The starting design is an antibody Fv that sits across helices and adjoining loops of a bacterial nuclear transport factor 2 family protein.

Target: MKKGYWFAALCLSANIVWASPAAVGKQVERLTEAMVQADAATLKSVTHSQLDYGHSSGRVETQQEFIEGLTSGASDFVKIDLQEQKITVSDDVAVVRHNLIAETNDSGKPGNVKIGVLLVWQQVDGEWKLLARQAYKI

Starting design: VH: QVQLQESGPGLVAPSQSLSITCTVSGFSLTKNYVNWVRQPPGKGLEWLGMIRSGGTEYYNSALKSRLSISKDNSKSQVFLKMNSLHTDDTARYYCARNHKQAMKYWGQGTTLTVSS VL: DIVLTQSPASLSASVGETVTITCRASGNVFAVLAWYQQKQGKSPQLLVYSASRLADGVPSRFSGSGSGTQYSLKINSLQPEDFGSYYCQHGFDPQRTFGGGTKLEIK

Modelled complex:
């Protein structure tokens, strides 16, 4: 079977792993907009089913709890600004750090937050999905 | 203030195409979603589709083959096109801007009558 | 697609009564559910979003509740201006759907 079908296998997307910081950066932007919009379908799509989502308080949420926190309005981002973003990619894992500055309206109470964030992304079937997130005070 | 206004042809013959324009003000199409909804006379609301801030389009599954939504961010306009019109497409057509995943700001609507 | 079954289809009530309208989803919508009021000849007006959050300017006699697949809109102390049609709408899936509507008539 050699008639040049060394590509035929379709390999497809999976064989051209452009594990580039730009691809991860796009998924960070998708996540961030979906958090502001409380876009449950996009939040489910850009996060891993085994998501570990940590708040600066030490509280940890599953994927479902994270999404429901946003869609119920218990967590409510009016606006998010990400600063000083650094992306490191190693094979199918990416580590992202940035500072998150946001206007909030959690449970109808206006507020502001400035936190540091660590994100761990894993490439699953050719798409980067958020596997873990931890916020911390700065 | 946030405003949306629909404009369309009013009367169209069966089998022809519809084009409706939603002109918006008070917000940016690069940061908001716009939905299209119709309501036949005496009937309920039917979602037709939406265009997200980045330009991704979603459509009502039953109507997808006949619908097209596009926008011009610089002109603050969203366009709805529907092909192969039937008399059952007679309705009031609305555009509406999101708040979270609800539709908070609505245009006044424009009536389309499909009749020979 | 997620289907919303709204009930009742029509309802008659007197001023001062309390009414409840229900919306059942064919799948979990994760509290991404809105309620609208529509007066005849007017555009829909948002009452409730995120299942239980009142839109600005909506009287506190309106309240929304529910989770998963079961949601409701409650109107306490019904006023003459509350008659009209009411619709639920989910926004969880990229596709949206509306419930079939409830026509509220004042006795």
């Amino acid at each position: 079977m050699k008639k040049g079908y060394w590509f035929a296998a379709l390999c497809l997307s999976a064989n051209i792993v452009w594990a580039s910081p730009a691809a991860v950066g796009k998924q960070v932007e998708r996540l961030t907009e979906a958090m502001v919009q409380a876009d449950a379908a996009t939040l489910k799509s850009v996060t891993h089913s085994q998501l570990d989502y940590g708040h600066s308080s030490g509280r940890v949420e599953t994927q479902q709890e994270f999404i429901e926190g946003l869609t119920s309005g218990a967590s409510d981002f009016v606006k998010i600004d990400l600063q000083e973003q650094k992306i490191t990619v190693s094979d199918d894992v990416a580590v992202v750090r940035h500072n998150l500055i946001a206007e909030t309206n959690d449970s109808g109470k206006p507020g502001n937050v400035k936190i540091g964030v660590l994100l761990v992304w894993q490439q699953v079937d050719g798409e980067w999905k958020l596997l873990a997130r931890q916020a911390y005070k700065i | 203030q946030v405003q949306l206004q629909e404009s369309g042809p009013g009367l169209v013959a069966p089998s022809q195409s519809l084009s409706i324009t939603c002109t918006v003000s008070g917000f940016s199409l690069t940061k908001n979603y716009v939905n299209w909804v119709r309501q036949p006379p005496g009937k309920g609301l039917e979602w037709l589709g939406m265009i997200r801030s980045g330009g991704t389009e979603y459509y009502n599954s039953a109507l997808k083959s006949r619908l097209s939504i596009s926008k011009d961010n610089s002109k603050s306009q969203v366009f709805l096109k529907m092909n192969s019109l039937h008399t059952d497409d007679t309705a009031r057509y609305y555009c509406a801007r999101n708040h979270k995943q609800a539709m908070k700001y609505w245009g006044q609507g424009t009536t389309l009558t499909v009749s020979s | 697609d997620i289907v919303l079954t709204q009930s009742p289809a029509s309802l008659s009530a007197s001023v001062g009564e309390t009414v409840t309208i229900t919306c059942r989803a064919s799948g979990n919508v994760f509290a991404v559910l809105a309620w609208y009021q529509q007066k005849q000849g007017k555009s829909p007006q948002l009452l409730v979003y995120s299942a239980s959050r009142l839109a600005d300017g909506v009287p506190s006699r309106f309240s929304g509740s529910g989770s998963g697949t079961q949601y409701s809109l409650k109107i306490n102390s019904l006023q003459p201006e509350d008659f009209g049609s009411y619709y639920c709408q989910h926004g969880f899936d990229p596709q949206r759907t509306f419930g079939g509507g409830t026509k509220l008539e004042i006795k």

All structures and outcomes here are computed predictions, untested by experiment. HC and LC mark the binder's heavy and light chains, each numbered sequentially.

The heavy chain makes mostly polar contacts. HC Y33, N98 and Q101 gather around target Q37 to D39, HC R52 forms a salt bridge with target D39, and HC K100 and LC R53 both pair with target D76. LC F30 and V32 cover target E68 and T71, while LC F92 and P94 rest against target A40 and A41.

The first candidate, LC F30L+F92Y, is expected to be a stronger binder than the start. The leucine keeps the phenylalanine's contact with target E68 and its backbone hydrogen bond to target T71, so a ring seems unnecessary here. The tyrosine stays against target A40 but loses a backbone hydrogen bond to target A41. These contacts do not explain the gain, and neither edit can be credited alone. This candidate becomes the parent.

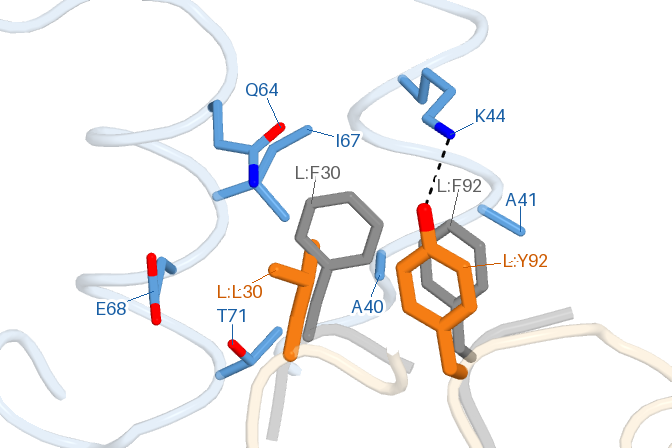
LC F30L+F92Y is shown near target A40, A41, E68 and T71, with old side chains gray, new ones orange and target residues blue. Throughout, dashed lines are the polar contacts of just the one model drawn; the text follows the consensus of the predictions, so the two can differ.

With LC V32L, predicted affinity increases. Leucine lies against target T71 as valine did, and its longer aliphatic side chain may fit that surface better. The gain comes despite losing the LC S50 hydrogen bond to the target T71 backbone, along with the packing of HC K100 against target Q37 and LC R53 against target G73. The edit is carried forward.

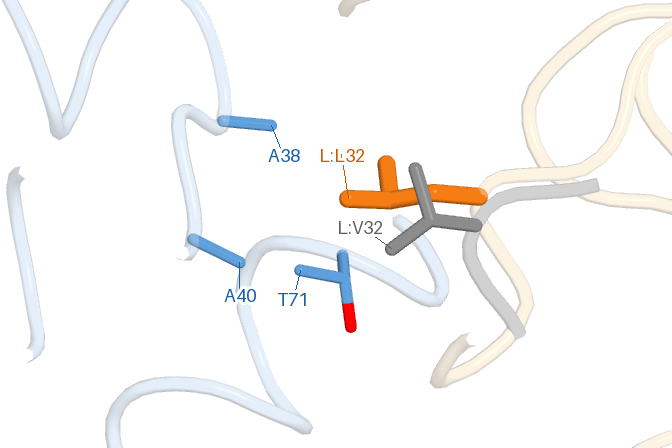
LC V32L is shown with target A38, A40 and T71.

HC T56I leaves the prediction essentially unchanged. Neither side chain makes a lasting contact with the target, so the added hydrophobic surface presumably has nothing to bury against. The parent stays.

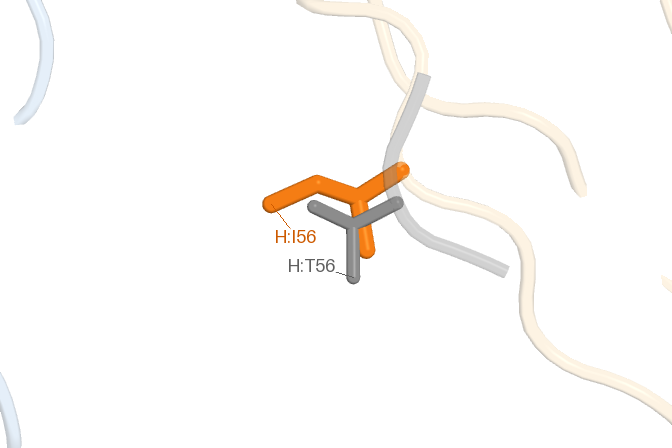
HC T56I is shown with no target residue close enough to draw.

HC Q101I + LC L30K is strongly disfavored by the calculation, and the Fv cannot be placed reliably. In the parent, HC Q101 hydrogen-bonds to the target Q37 backbone and lies along target A38 and D39. An isoleucine side chain cannot make that bond. Lysine also brings a charge to where LC L30 meets target E68, so either edit could contribute.

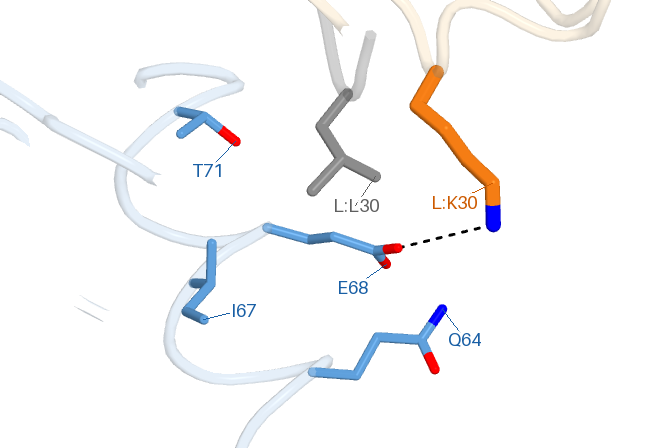
LC L30K is shown among target Q64, I67, E68 and T71.

HC Y33N+K100S comes out far behind in the prediction, with no dependable binding geometry. The parent's tyrosine lies over target Q37 and D39 and hydrogen-bonds to the latter, while its lysine reaches target D76 and the backbone of target V36 and F77. Both replacements are probably too short for those jobs, and serine also lacks the charge.

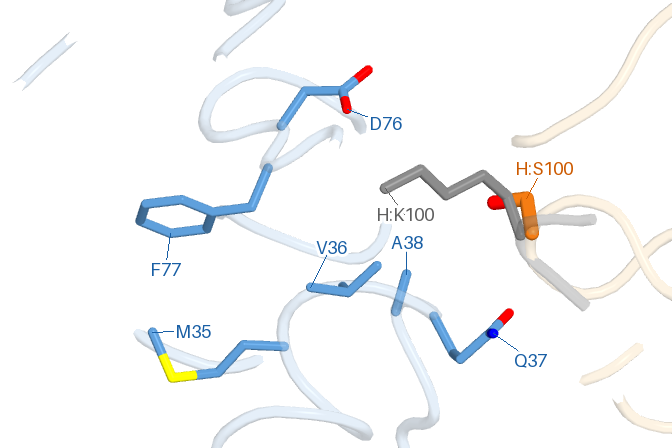
HC K100S is overlaid on the parent's pose near target V36, Q37, D76 and F77.

LC A31G is expected to be a weaker binder. Alanine only grazes target T71 and S72, and glycine retains a faint contact with target T71. So small a difference hardly explains the loss, though glycine may loosen the loop that presents LC L30 and L32.

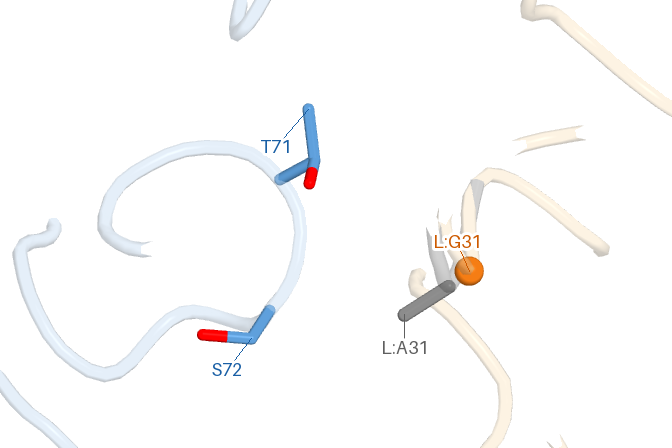
LC A31G is shown beside target T71 and S72.

For HC K100L+Q101N + LC R53T, predicted affinity decreases sharply, and no trustworthy pose emerges. The edits remove both positive partners of target D76, take away the amine that bonds to the target V36 and F77 backbone, and shorten the amide that reaches target Q37. Losing this polar network is a likely cause, though the edits cannot be separated.

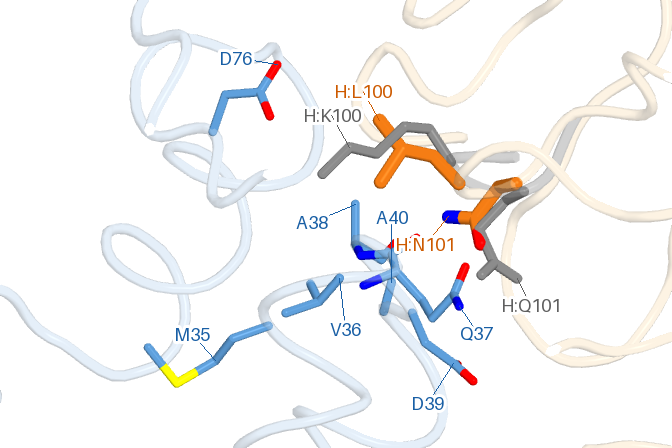
HC K100L+Q101N is overlaid on the parent's pose near target V36 to A40 and D76.

HC Y33H+R52T + LC D93G is heavily disfavored by the calculation, which leaves its placement uncertain. In the parent, HC Y33 and R52 both engage target D39, and the arginine also hydrogen-bonds to target T42. Shortening both may leave that carboxylate poorly partnered. LC D93 has no persistent target contact, but glycine there could alter its loop.

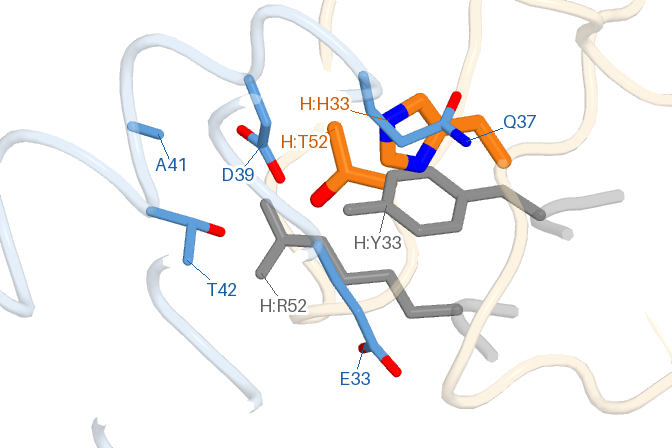
HC Y33H+R52T is shown with target E33, Q37, D39 and T42.

LC L30F+L32T comes out behind in the prediction. Phenylalanine keeps the leucine's contacts and adds target Q64, threonine still meets target T71, and LC S50 regains its hydrogen bond to that residue's backbone. The extra contacts bring no net benefit. One reading is that a small polar side chain at LC 32 covers target T71 less well than leucine, but the reversion at LC 30 may also matter.

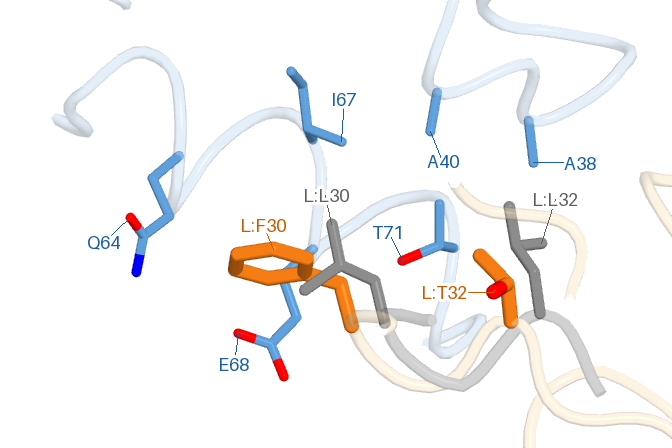
LC L30F+L32T is shown with target Q64, E68 and T71.

LC L30V comes out level with the parent in the prediction and is not kept. Valine preserves the contact with target E68 and the backbone hydrogen bond to target T71, and now also leans on that threonine. A bond made by the main chain plausibly leaves some freedom in the choice of side chain.

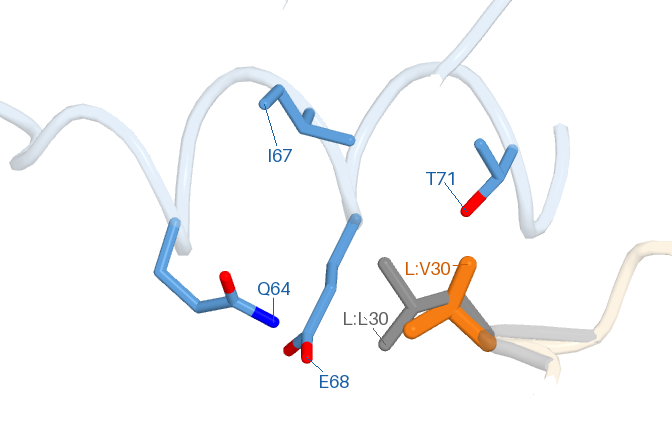
LC L30V is shown among target Q64, I67, E68 and T71.

HC Q101T + LC P94R is expected to be a much weaker binder, and it has no reliable modelled pose. Threonine probably cannot reach the target Q37 backbone as glutamine does. Arginine, meanwhile, puts a long charged side chain where a compact, loop-stiffening proline rests against target A41. Either could be responsible.

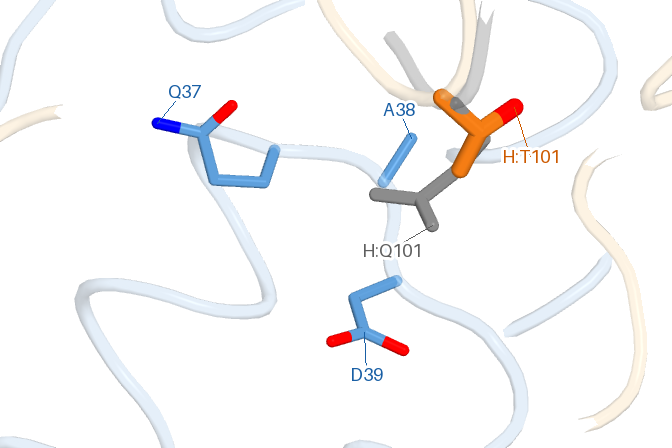
HC Q101T is shown beside target Q37, A38 and D39.

With HC R52H+S53D + LC R53Y, predicted affinity is about the same. Histidine gives up the salt bridge to target D39 and the hydrogen bond to target T42, and aspartate replaces a hydrogen bond to target E33 with a close like charge. Tyrosine loses the salt bridge to target D76, but bonds to the target S72 backbone and lies against target G73, S107 and G108, which may offset the losses. The parent is retained.

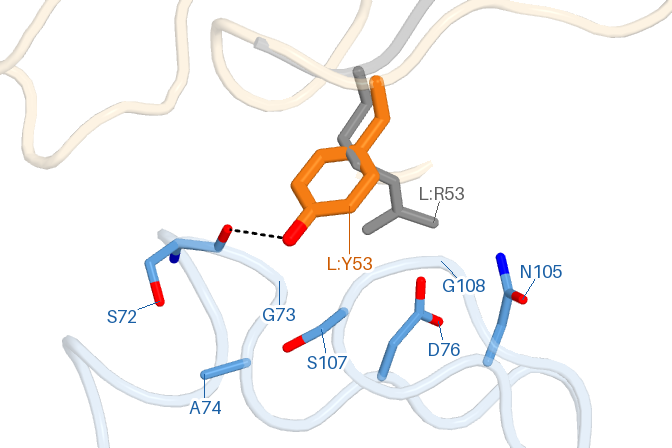
LC R53Y is shown with target S72, G73, D76, S107 and G108.

HC R52L+Y58R + LC R96H comes out ahead in the prediction. Leucine at HC 52 only brushes target D39 and T42, but arginine at HC 58, where tyrosine made no steady contact, takes over the salt bridge and hydrogen bond to them. LC 96 has no lasting target contact before or after. Elsewhere, HC K100 gains a backbone hydrogen bond to target Q37 as HC K31 loses one, LC R53 bonds to the target G73 backbone, and HC Q101 loses contact with target A38. The arginine may approach better from its new position, though no edit is tested alone. This candidate becomes the parent.

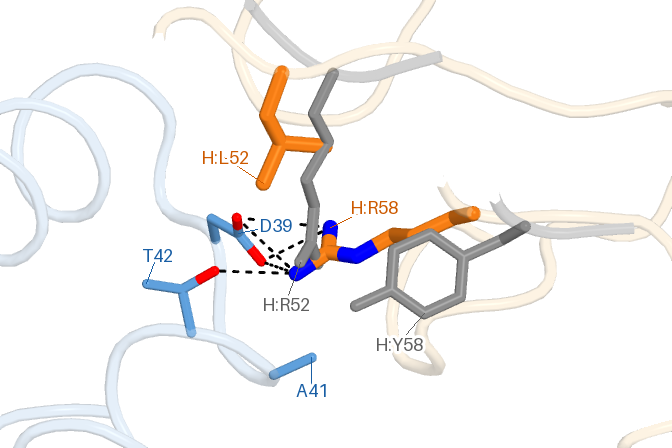
HC R52L+Y58R is shown with target D39, A41 and T42.

HC K100R + LC Y92H+P94I is neither favored nor disfavored by the calculation, so the parent stands. Arginine keeps the salt bridge to target D76 while trading hydrogen bonds to the target V36 and F77 backbone for one to the target L70 backbone. The light-chain contacts with target A40 and A41 become marginal, and HC Q101 loses its bond to target Q37. This suggests that charge and reach at HC 100 matter more than the exact hydrogen bonds.

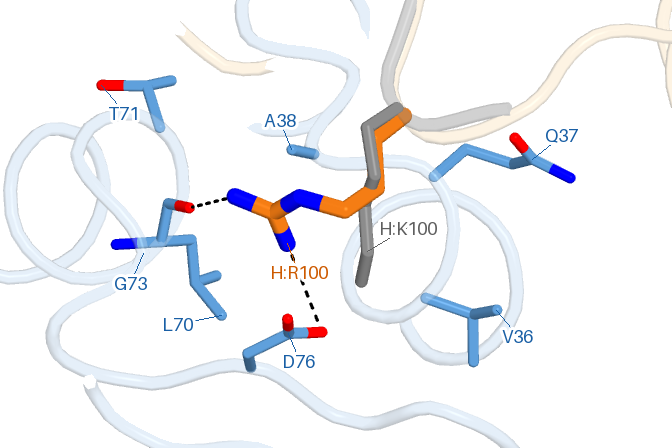
HC K100R is shown with target V36, Q37, L70 and D76.

For HC T30D + LC L32Y+R53D, predicted affinity decreases greatly. HC 30 loses its slight contact with target E33, and LC 53 loses its bonds to target G73 and D76, so both aspartates may be repelled by the acidic surface. Tyrosine still meets target T71 and adds a hydrogen bond to the target A38 backbone. However, LC L30 comes away from target E68 and T71, and HC Q101 loses its bond to target Q37, perhaps because the ring is too bulky.

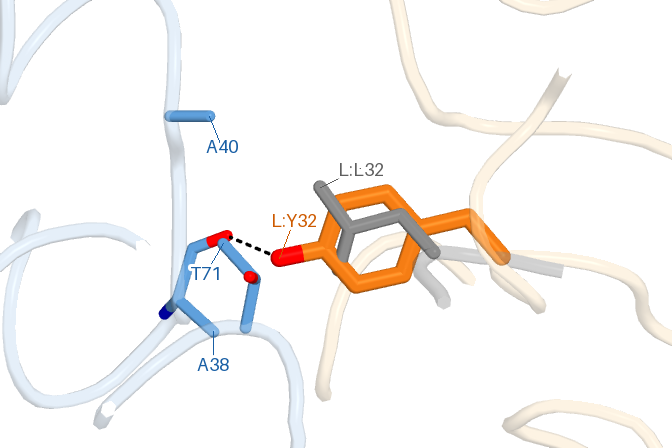
LC L32Y is shown with target A38, A40 and T71.

The best design overall carries HC R52L+Y58R + LC F30L+V32L+F92Y+R96H. It is expected to be a much stronger binder than the start, and its interface is predicted with confidence.

Final design: VH: QVQLQESGPGLVAPSQSLSITCTVSGFSLTKNYVNWVRQPPGKGLEWLGMILSGGTERYNSALKSRLSISKDNSKSQVFLKMNSLHTDDTARYYCARNHKQAMKYWGQGTTLTVSS VL: DIVLTQSPASLSASVGETVTITCRASGNVLALLAWYQQKQGKSPQLLVYSASRLADGVPSRFSGSGSGTQYSLKINSLQPEDFGSYYCQHGYDPQHTFGGGTKLEIK

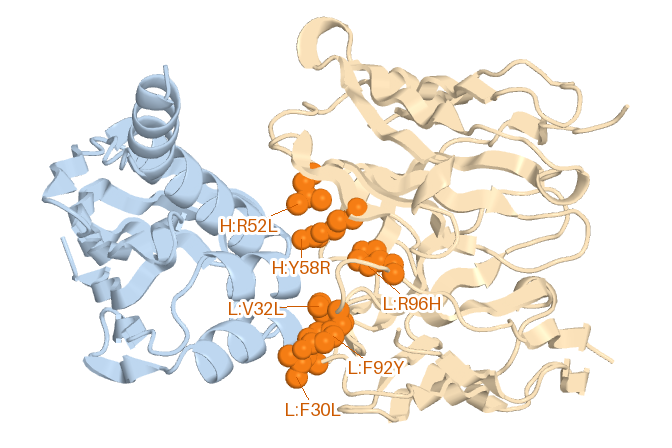
The final complex is shown with the target pale blue, the binder pale orange and side chains that differ from the start as orange spheres.

The predictions favor a binder that meets this target's acidic residues with long positive side chains: lysine or arginine at HC 100 for target D76, and arginine at HC 58 for target D39 and T42. Around target Q37 to D39, they favor keeping the tyrosine at HC 33 and the amides at HC 98 and 101. Arginine suits LC 53, although tyrosine is tolerated in one combination.

On the light chain, the preference is for moderate aliphatic side chains over target E68 and T71, with leucine or valine at LC 30, alanine at LC 31 and leucine at LC 32. LC Y92 and P94 cover target A40 and A41. The calculation disfavors glycine at LC 31. On the less certain evidence of combined edits, it also argues against shortening HC Y33 or Q101, removing the charge at HC 100, placing threonine or tyrosine at LC 32, and putting an acid opposite target D76.